# Mutating a minibinder against adenylate kinase

The target was adenylate kinase from Carnobacteriaceae, an enzyme that transfers phosphate between adenine nucleotides. Its binding site spanned helices and loops, mixing hydrophobic side chains with arginines and other polar residues.

Target sequence: MIIILVGAPGSGKGTVAERIQNKYEFPIVSSGEILRNEMKQETAIGKQVLSYVSSGKLVPDRIITALIKQKISKHQHKCSVVLDGYPRNLNQSLALEDITQTKQRVFYLDVPKDILKERLINRGRTDDTEKVIEQRFEVFLNETRPILDYYKRRDTLVRISGTSSDEIFRKIDALLSK

Starting binder: MTKEEAVKIAREFVKKHGLYMEVEPFDDGKGNFYLILEMFSHMSPEQEKYFELLQKFVKKYLQ

Predicted complex (target, then binder):
């Protein structure tokens, strides 16, 4: 099974992913970690990635998707995997559907906006303004709503409401342990 | 400027201008240091202007 965590900034997505990994020993497949490892090992793909990075360019989605496919294929017949940092938009969600037939489960971490704001202000630097934080939420929602609609139509989306990562993890854990 | 300062400046710039992206350091172990930019949203014309400034900073710092 492929587990996807979706959450706004401050939702505790990373903490929940770590707790899932610690309890179930599901590997976390991180797009950022994969890119760094390819560059460090100087693979053919890693040299392409470095060319983009050294020029201050974004790495094309086709390269990221190909690396995600390789990592999913390595683990998908042995255990569930948790995706971190992919998909982040609808195009990546559609690409993920094309590269694997493994069952997907998407957990949307639905944390109240006021709690998210408080976390970002308290964890951020003093130069983080409410306006900057609000803009980040707008961008997150604009990119995420199509993803949530897509997975809801596919009956793979589960909304997890909570105010703490512990509460959210306990709800996810109850669903995974059945 | 130090590697840590470059990362901090880039991340603060991203937050200040509302760019939906991450900035991650990468050390190749050979004396080279890079800033990896990952953008996950379409940009408005104003955001594109700020993104171009960030790219110039990243490129200048790494050379």
């Amino acid at each position: 099974m492929i587990i996807i965590l979706v959450g706004a900034p401050g939702s505790g997505k990373g903490t929940v992913a770590e707790r899932i990994q610690n309890k179930y020993e599901f590997p976390i497949v991180s797009s950022g970690e994969i890119l760094r490892n390819e560059m460090k090992q100087e693979t053919a793909i890693g040299k392409q990635v470095l060319s983009y990075v050294s020029s201050g360019k974004l790495v094309p989605d086709r390269i990221i998707t190909a690396l995600i496919k390789q990592k999913i294929s390595k683990h998908q017949h042995k255990c569930s995997v948790v995706l971190d940092g992919y998909p982040r938009n609808l195009n990546q969600s559609l690409a993920l559907e094309d590269i694997t037939q493994t069952k997907q489960r998407v957990f949307y971490l639905d944390v109240p906006k006021d709690i998210l704001k408080e976390r970002l202000i308290n964890r951020g630097r003093t130069d983080d303004t409410e306006k900057v934080i609000e803009q980040r939420f707008e961008v997150f929602l604009n990119e995420t709503r199509p993803i949530l609609d897509y997975y809801k139509r596919r009956d793979t989306l589960v909304r997890i409401s909570g105010t703490s990562s512990d509460e959210i993890f306990r709800k996810i854990d109850a669903l995974l342990s059945k | 400027m130090t590697k840590e300062e470059a990362v901090k400046i880039a991340r603060e710039f991203v937050k200040k201008h509302g760019l939906y992206m991450e900035v991650e350091p990468f050390d190749d172990g050979k004396g080279n240091f890079y800033l990896i930019l990952e953008m996950f949203s379409h940009m408005s014309p104003e955001q594109e202007k700020y993104f171009e400034l960030l790219q110039k900073f990243v490129k200048k710092y790494l050379q």

All structures and outcomes here were computed, by comparing predicted interfaces, and none was measured. Each candidate mutated the best binder so far, the incumbent, and was judged against it.

## Candidate 1

Phe26 to Tyr, Tyr34 to Asp and Leu37 to Tyr were predicted to be harmful. Phe26 had rested against the target's Arg36, Met39 and Lys40, Tyr34 against its Leu50, Val53 and Ser54, and Leu37 against its Gly56. The mutant could not be placed reliably; aspartate probably suited the largely hydrophobic patch poorly.

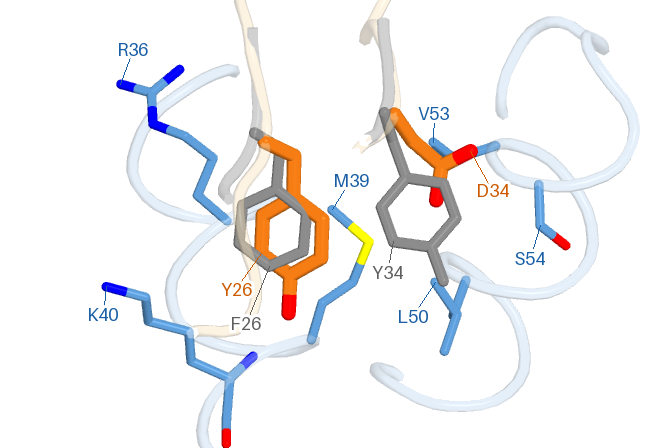
Phe26 to Tyr and Tyr34 to Asp near target Met39 and Val53, with old side chains gray, new ones orange and target residues blue. Dashes in these pictures mark polar contacts in a single prediction; some don't hold up in repeat predictions, and the text doesn't count them.

## Candidate 2

With Glu12 to Asp, Gly18 to Ile, Tyr34 to Arg and Gln55 to Gly, predicted binding was sharply reduced. Positions 12 and 18 had lacked stable partners, but Gln55 had hydrogen-bonded to the target's Gly56 backbone. The new pose was uncertain; losing that side chain and the ring at 34 could both have mattered.

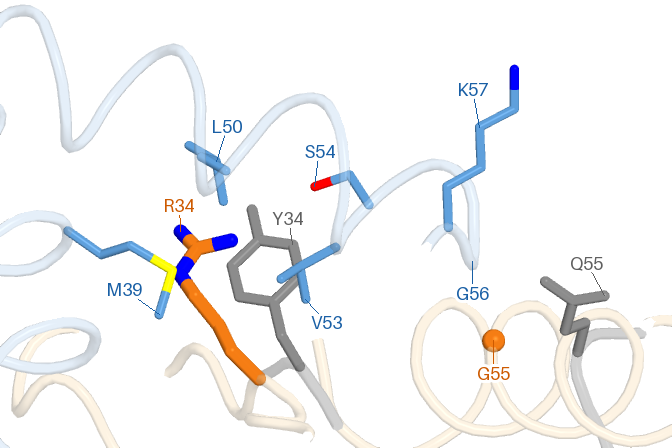
Tyr34 to Arg and Gln55 to Gly beside target Leu50, Val53 and Gly56.

## Candidate 3

Lys16 to Tyr with Tyr34 to Ile was computed to be unfavorable. No dependable pose emerged. Since Lys16 had no lasting target contact, suspicion fell on position 34, where hydrophobicity alone may not replace a broad ring.

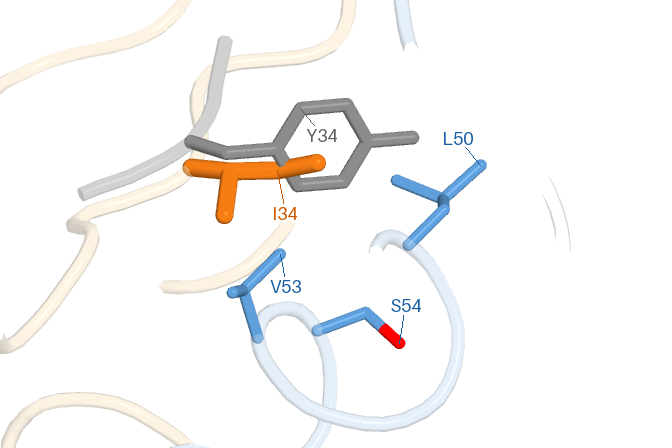
Tyr34 to Ile beside target Leu50, Val53 and Ser54.

## Candidate 4

Glu22 to Met, Leu37 to Ile and Glu38 to Tyr reduced predicted binding. Methionine could not keep Glu22's salt bridge with target Arg88, while Glu38 had only grazed the target. The placement was unreliable, but shedding acids near an arginine was a plausible cost.

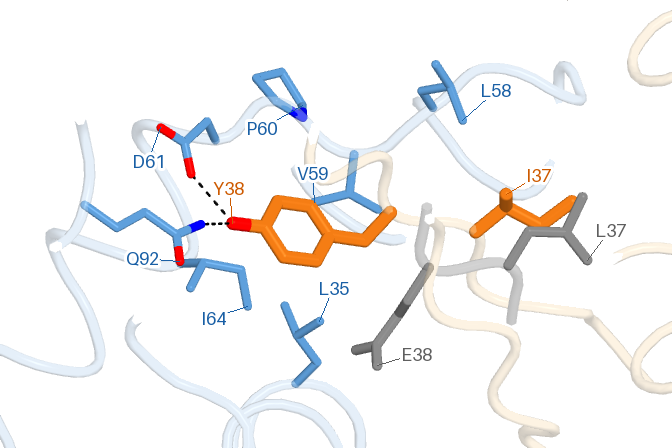
Glu38 to Tyr and Leu37 to Ile near target Leu35, Leu58 and Val59.

## Candidate 5

Glu24 to Asn and Leu37 to Val were predicted to be harmful. Glu24 had brushed target Arg36, and Leu37 had met target Gly56. With the mutant's position unresolved, these modest contacts did not explain the result.

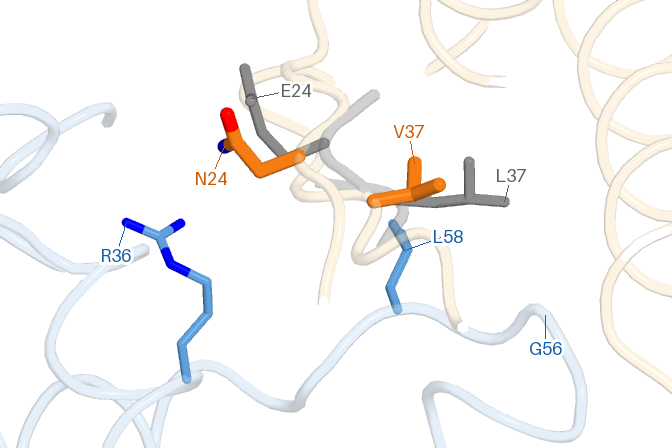
Leu37 to Val and Glu24 to Asn near target Arg36, Gly56 and Leu58.

## Candidate 6

Gly18 to Tyr, Lys30 to Tyr and Leu35 to Tyr were computed to be strongly unfavorable. The pose became uncertain. Tyrosine could not reproduce Lys30's salt bridge with target Glu42, and the other rings might have strained the binder's fold.

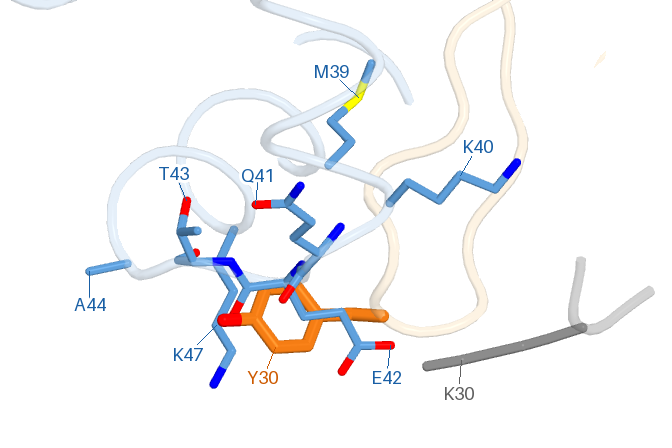
Lys30 to Tyr, overlaid on the incumbent's pose, near target Lys40, Glu42 and Thr43.

## Candidate 7

After Glu4 to Lys, Glu12 to Lys, His17 to Gln and Glu52 to Gln, predicted binding was essentially unchanged. None had held a stable target contact. Lys12 now lay against target Asp127, Gln17 skimmed target Gln135, and binder Glu24 formed a salt bridge with target Arg36. The extra contacts brought no clear gain, so the incumbent stayed.

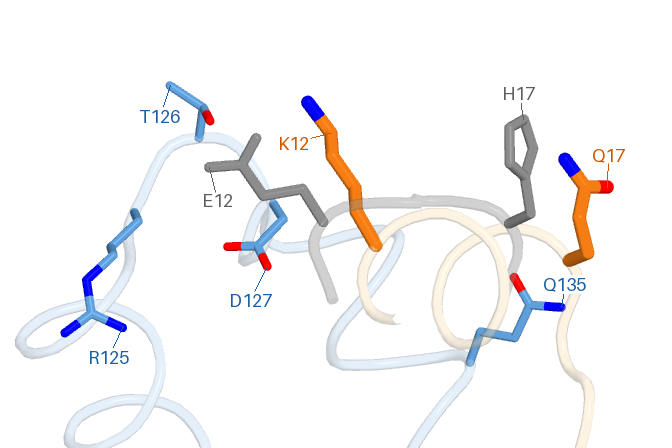
Glu12 to Lys and His17 to Gln near target Asp127 and Gln135.

## Candidate 8

Phe26 to Val plus Lys30 to Val greatly reduced predicted binding. No reliable placement remained. Valine was probably too short to span the target's Arg36, Met39 and Lys40, and had no charge to pair with its Glu42.

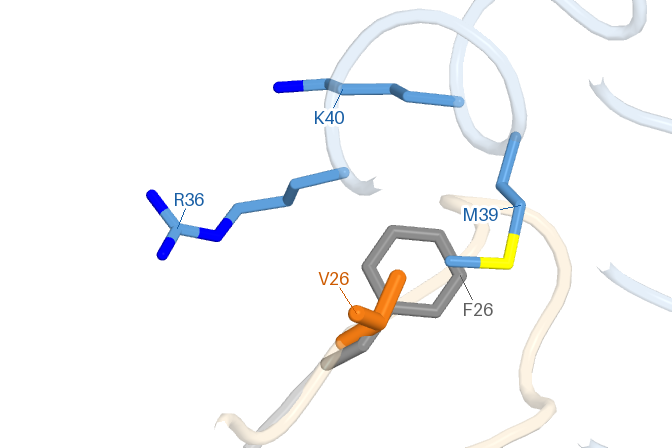
Phe26 to Val beside target Arg36, Met39 and Lys40.

## Candidate 9

Lys15 to Ile and Phe40 to Ile were predicted to be helpful, and both were carried forward. Lys15 had paired with target Asp128 but sat near the like-charged Arg136; Ile15 instead nestled against target Val132. Position 40 left target Arg88 for glancing contact with Val139 and Glu143, and binder Glu22 also lost Arg88. Trading repulsion for hydrophobic contact may have outweighed the lost salt bridges.

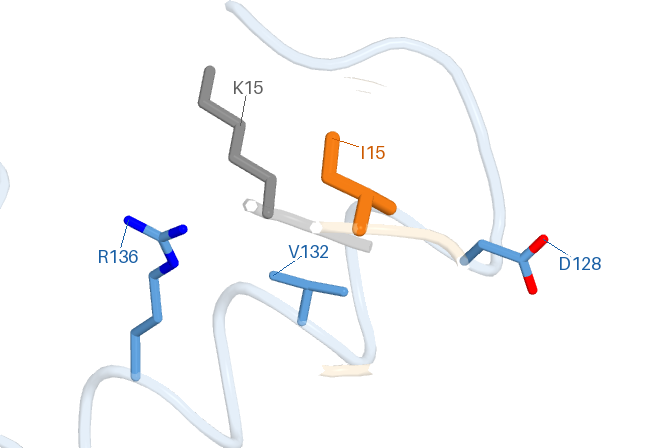
Lys15 to Ile near target Asp128, Val132 and Arg136.

## Candidate 10

Met21 to Arg with Phe26 to Asp was predicted to be very harmful. Met21's backbone had hydrogen-bonded to target Arg136, and the mutant's pose was unreliable. Arginine might have been repelled there, while aspartate lacked Phe26's nonpolar face.

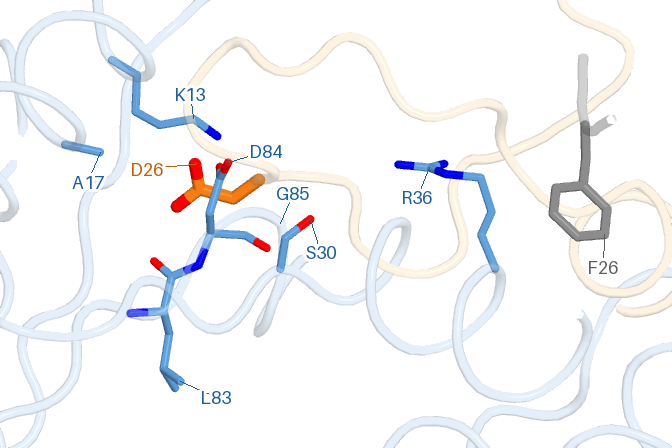
Phe26 to Asp, overlaid on the incumbent's pose, with target Ser30, Arg36 and Asp84.

## Candidate 11

Ile36 to Tyr and Glu38 to Trp were computed to be highly unfavorable. Ile36 had touched target Val53, and Glu38 had by then formed a salt bridge with target Arg88. The bulky rings left the placement unsettled, perhaps through crowding and lost charge pairing.

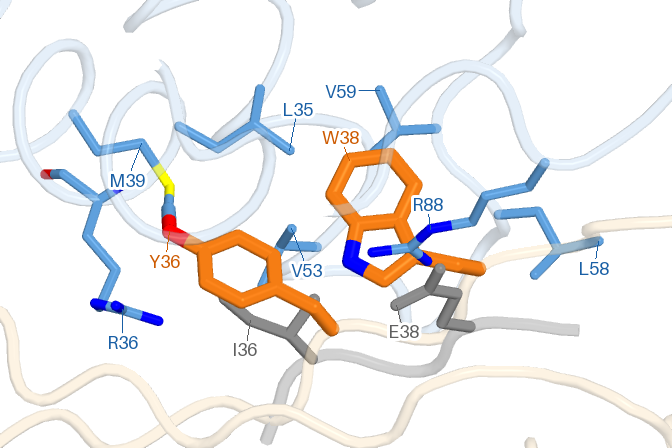
Ile36 to Tyr and Glu38 to Trp near target Val53 and Arg88.

## Candidate 12

With Met21 to Ala, Ile36 to Met, Ser41 to Thr and Glu48 to Gln, predicted binding improved greatly, giving a new incumbent. Flexible Met36 reached the target's Leu35 and Met39 as well as Val53, plausibly filling that hydrophobic patch better. Thr41 met target Asn89, where Ser41 had bonded to Glu143. Previously unengaged position 48 hydrogen-bonded to the target's Gly56 backbone, while Ala21 lost target Arg136.

The pose also shifted, pairing binder Glu38 with target Arg36 and separating binder Leu37 from target Gly56. No single mutation could claim the credit.

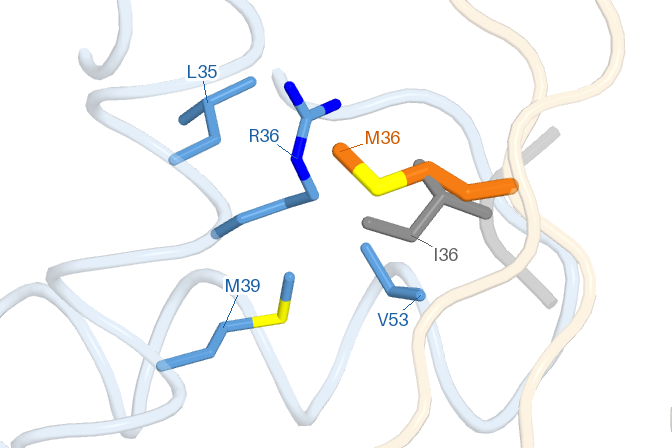
Ile36 to Met among target Leu35, Arg36, Met39 and Val53.

## Candidate 13

Ile15 to His, Leu19 to Val and Leu35 to Met were predicted to do substantial harm. His15 still met target Val132, but the backbone hydrogen bond to Gln135 disappeared. Positions 19 and 35 lost faint contacts, and binder Glu22 lost a salt bridge with target Arg136. Polar histidine may have suited the valine less well.

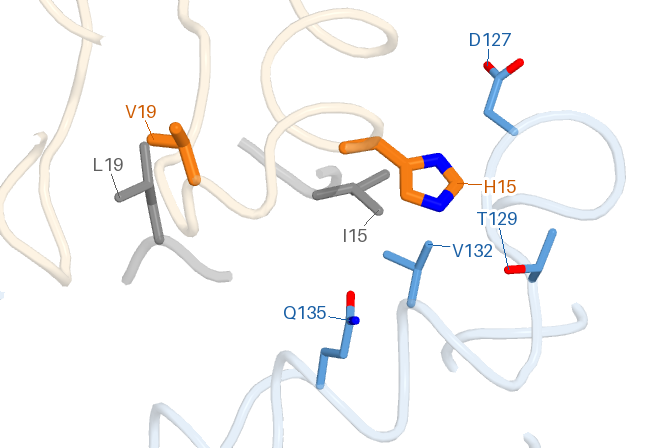
Ile15 to His and Leu19 to Val near target Val132 and Gln135.

## Candidate 14

Glu24 to Gly, Phe26 to Thr, Lys30 to Glu and Met36 to Gln sharply reduced predicted binding. The pose was uncertain. Polar groups replaced the hydrophobic side chains around target Met39, and Glu30 would probably repel target Glu42.

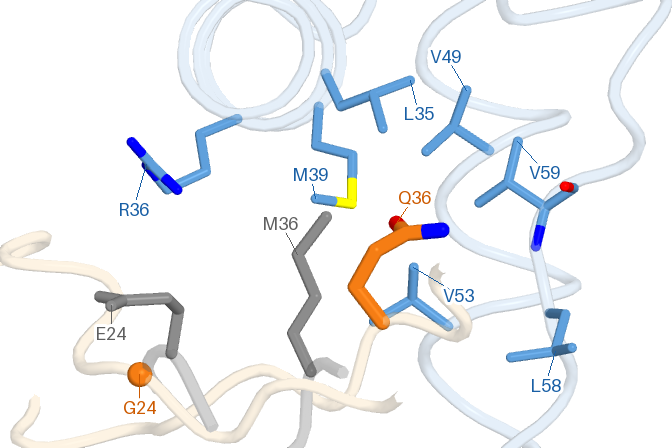
Met36 to Gln and Glu24 to Gly, overlaid on the incumbent's pose, near target Arg36, Met39 and Val53.

## Candidate 15

Val7 to Leu, Glu12 to Lys and Lys59 to Gln were computed to be favorable, and joined the incumbent. None of these positions had engaged the target, and afterwards only Lys12 grazed its Thr126. Binder Arg11 settled against target Arg125 and Asp127, while binder Tyr20 exchanged target Val139 and Phe140 for Gln135. Any benefit seemed indirect, especially as Lys12 had also appeared in the neutral candidate 7.

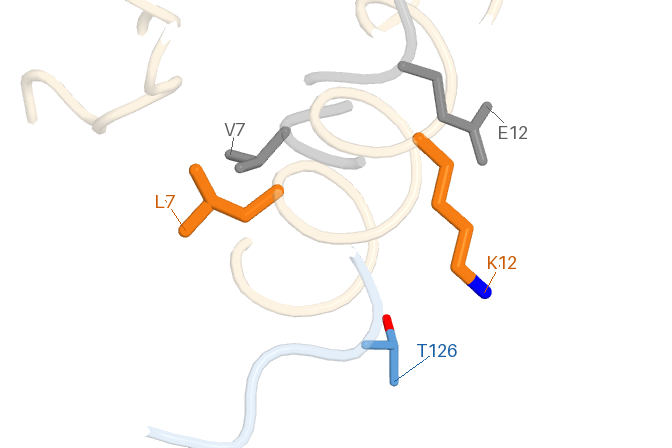
Glu12 to Lys and Val7 to Leu, with target Thr126.

## Candidate 16

Glu22 to Asp, Asn32 to Gly, Met39 to Asp and Glu52 to Gln were predicted to be severely harmful. Glu22 had formed salt bridges with the target's Arg123 and Arg125, Met39 had touched its Pro9 and Arg136, and Glu52 its Lys57. No trustworthy pose remained; aspartate may have been too short at 22 and too polar at 39.

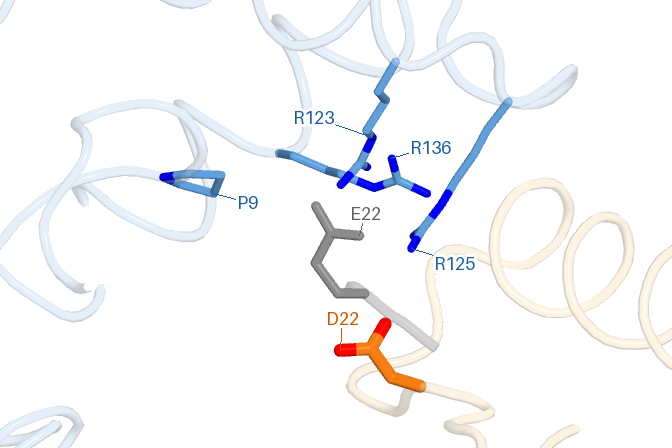
Glu22 to Asp, overlaid on the incumbent's pose, near target Arg123, Arg125 and Arg136.

## What the target wants

Candidate 15, carrying the mutations of candidates 9 and 12, was best overall, with a confidently modelled interface and much better predicted binding than the start.

Final binder: MTKEEALKIARKFVIKHGLYAEVEPFDDGKGNFYLMLEMITHMSPEQQKYFELLQKFVQKYLQ

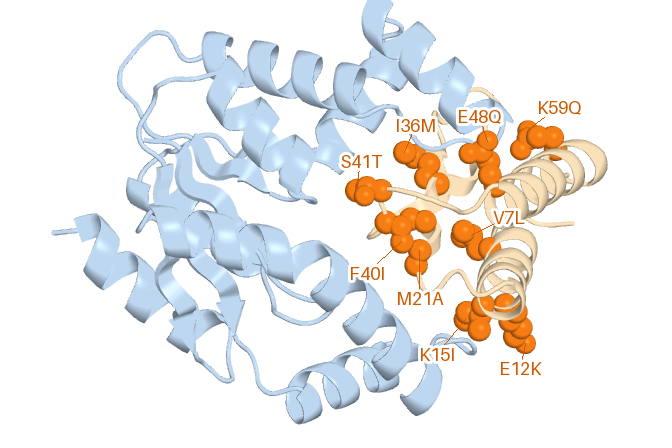
The final complex, with the target pale blue, the binder pale orange and mutated side chains as orange spheres.

The predictions favored a hydrophobic center: binder Phe26, Tyr34 and Met36 covering the target's Met39, Leu50 and Val53, with binder Ile15 against target Val132. Around it, they favored matched charges: binder Glu22, Glu24 and Glu38 facing the target's Arg123, Arg125 and Arg36, and binder Lys30 facing its Glu42. Binder Thr41 and Gln55 added hydrogen bonds, to target Asn89 and Glu143 and to its Val53 backbone respectively.

They disfavored replacing the aromatics at binder positions 26 and 34, putting a ring or polar group at 36, and removing paired charges. Because mutations always came in groups, these preferences remain inferences.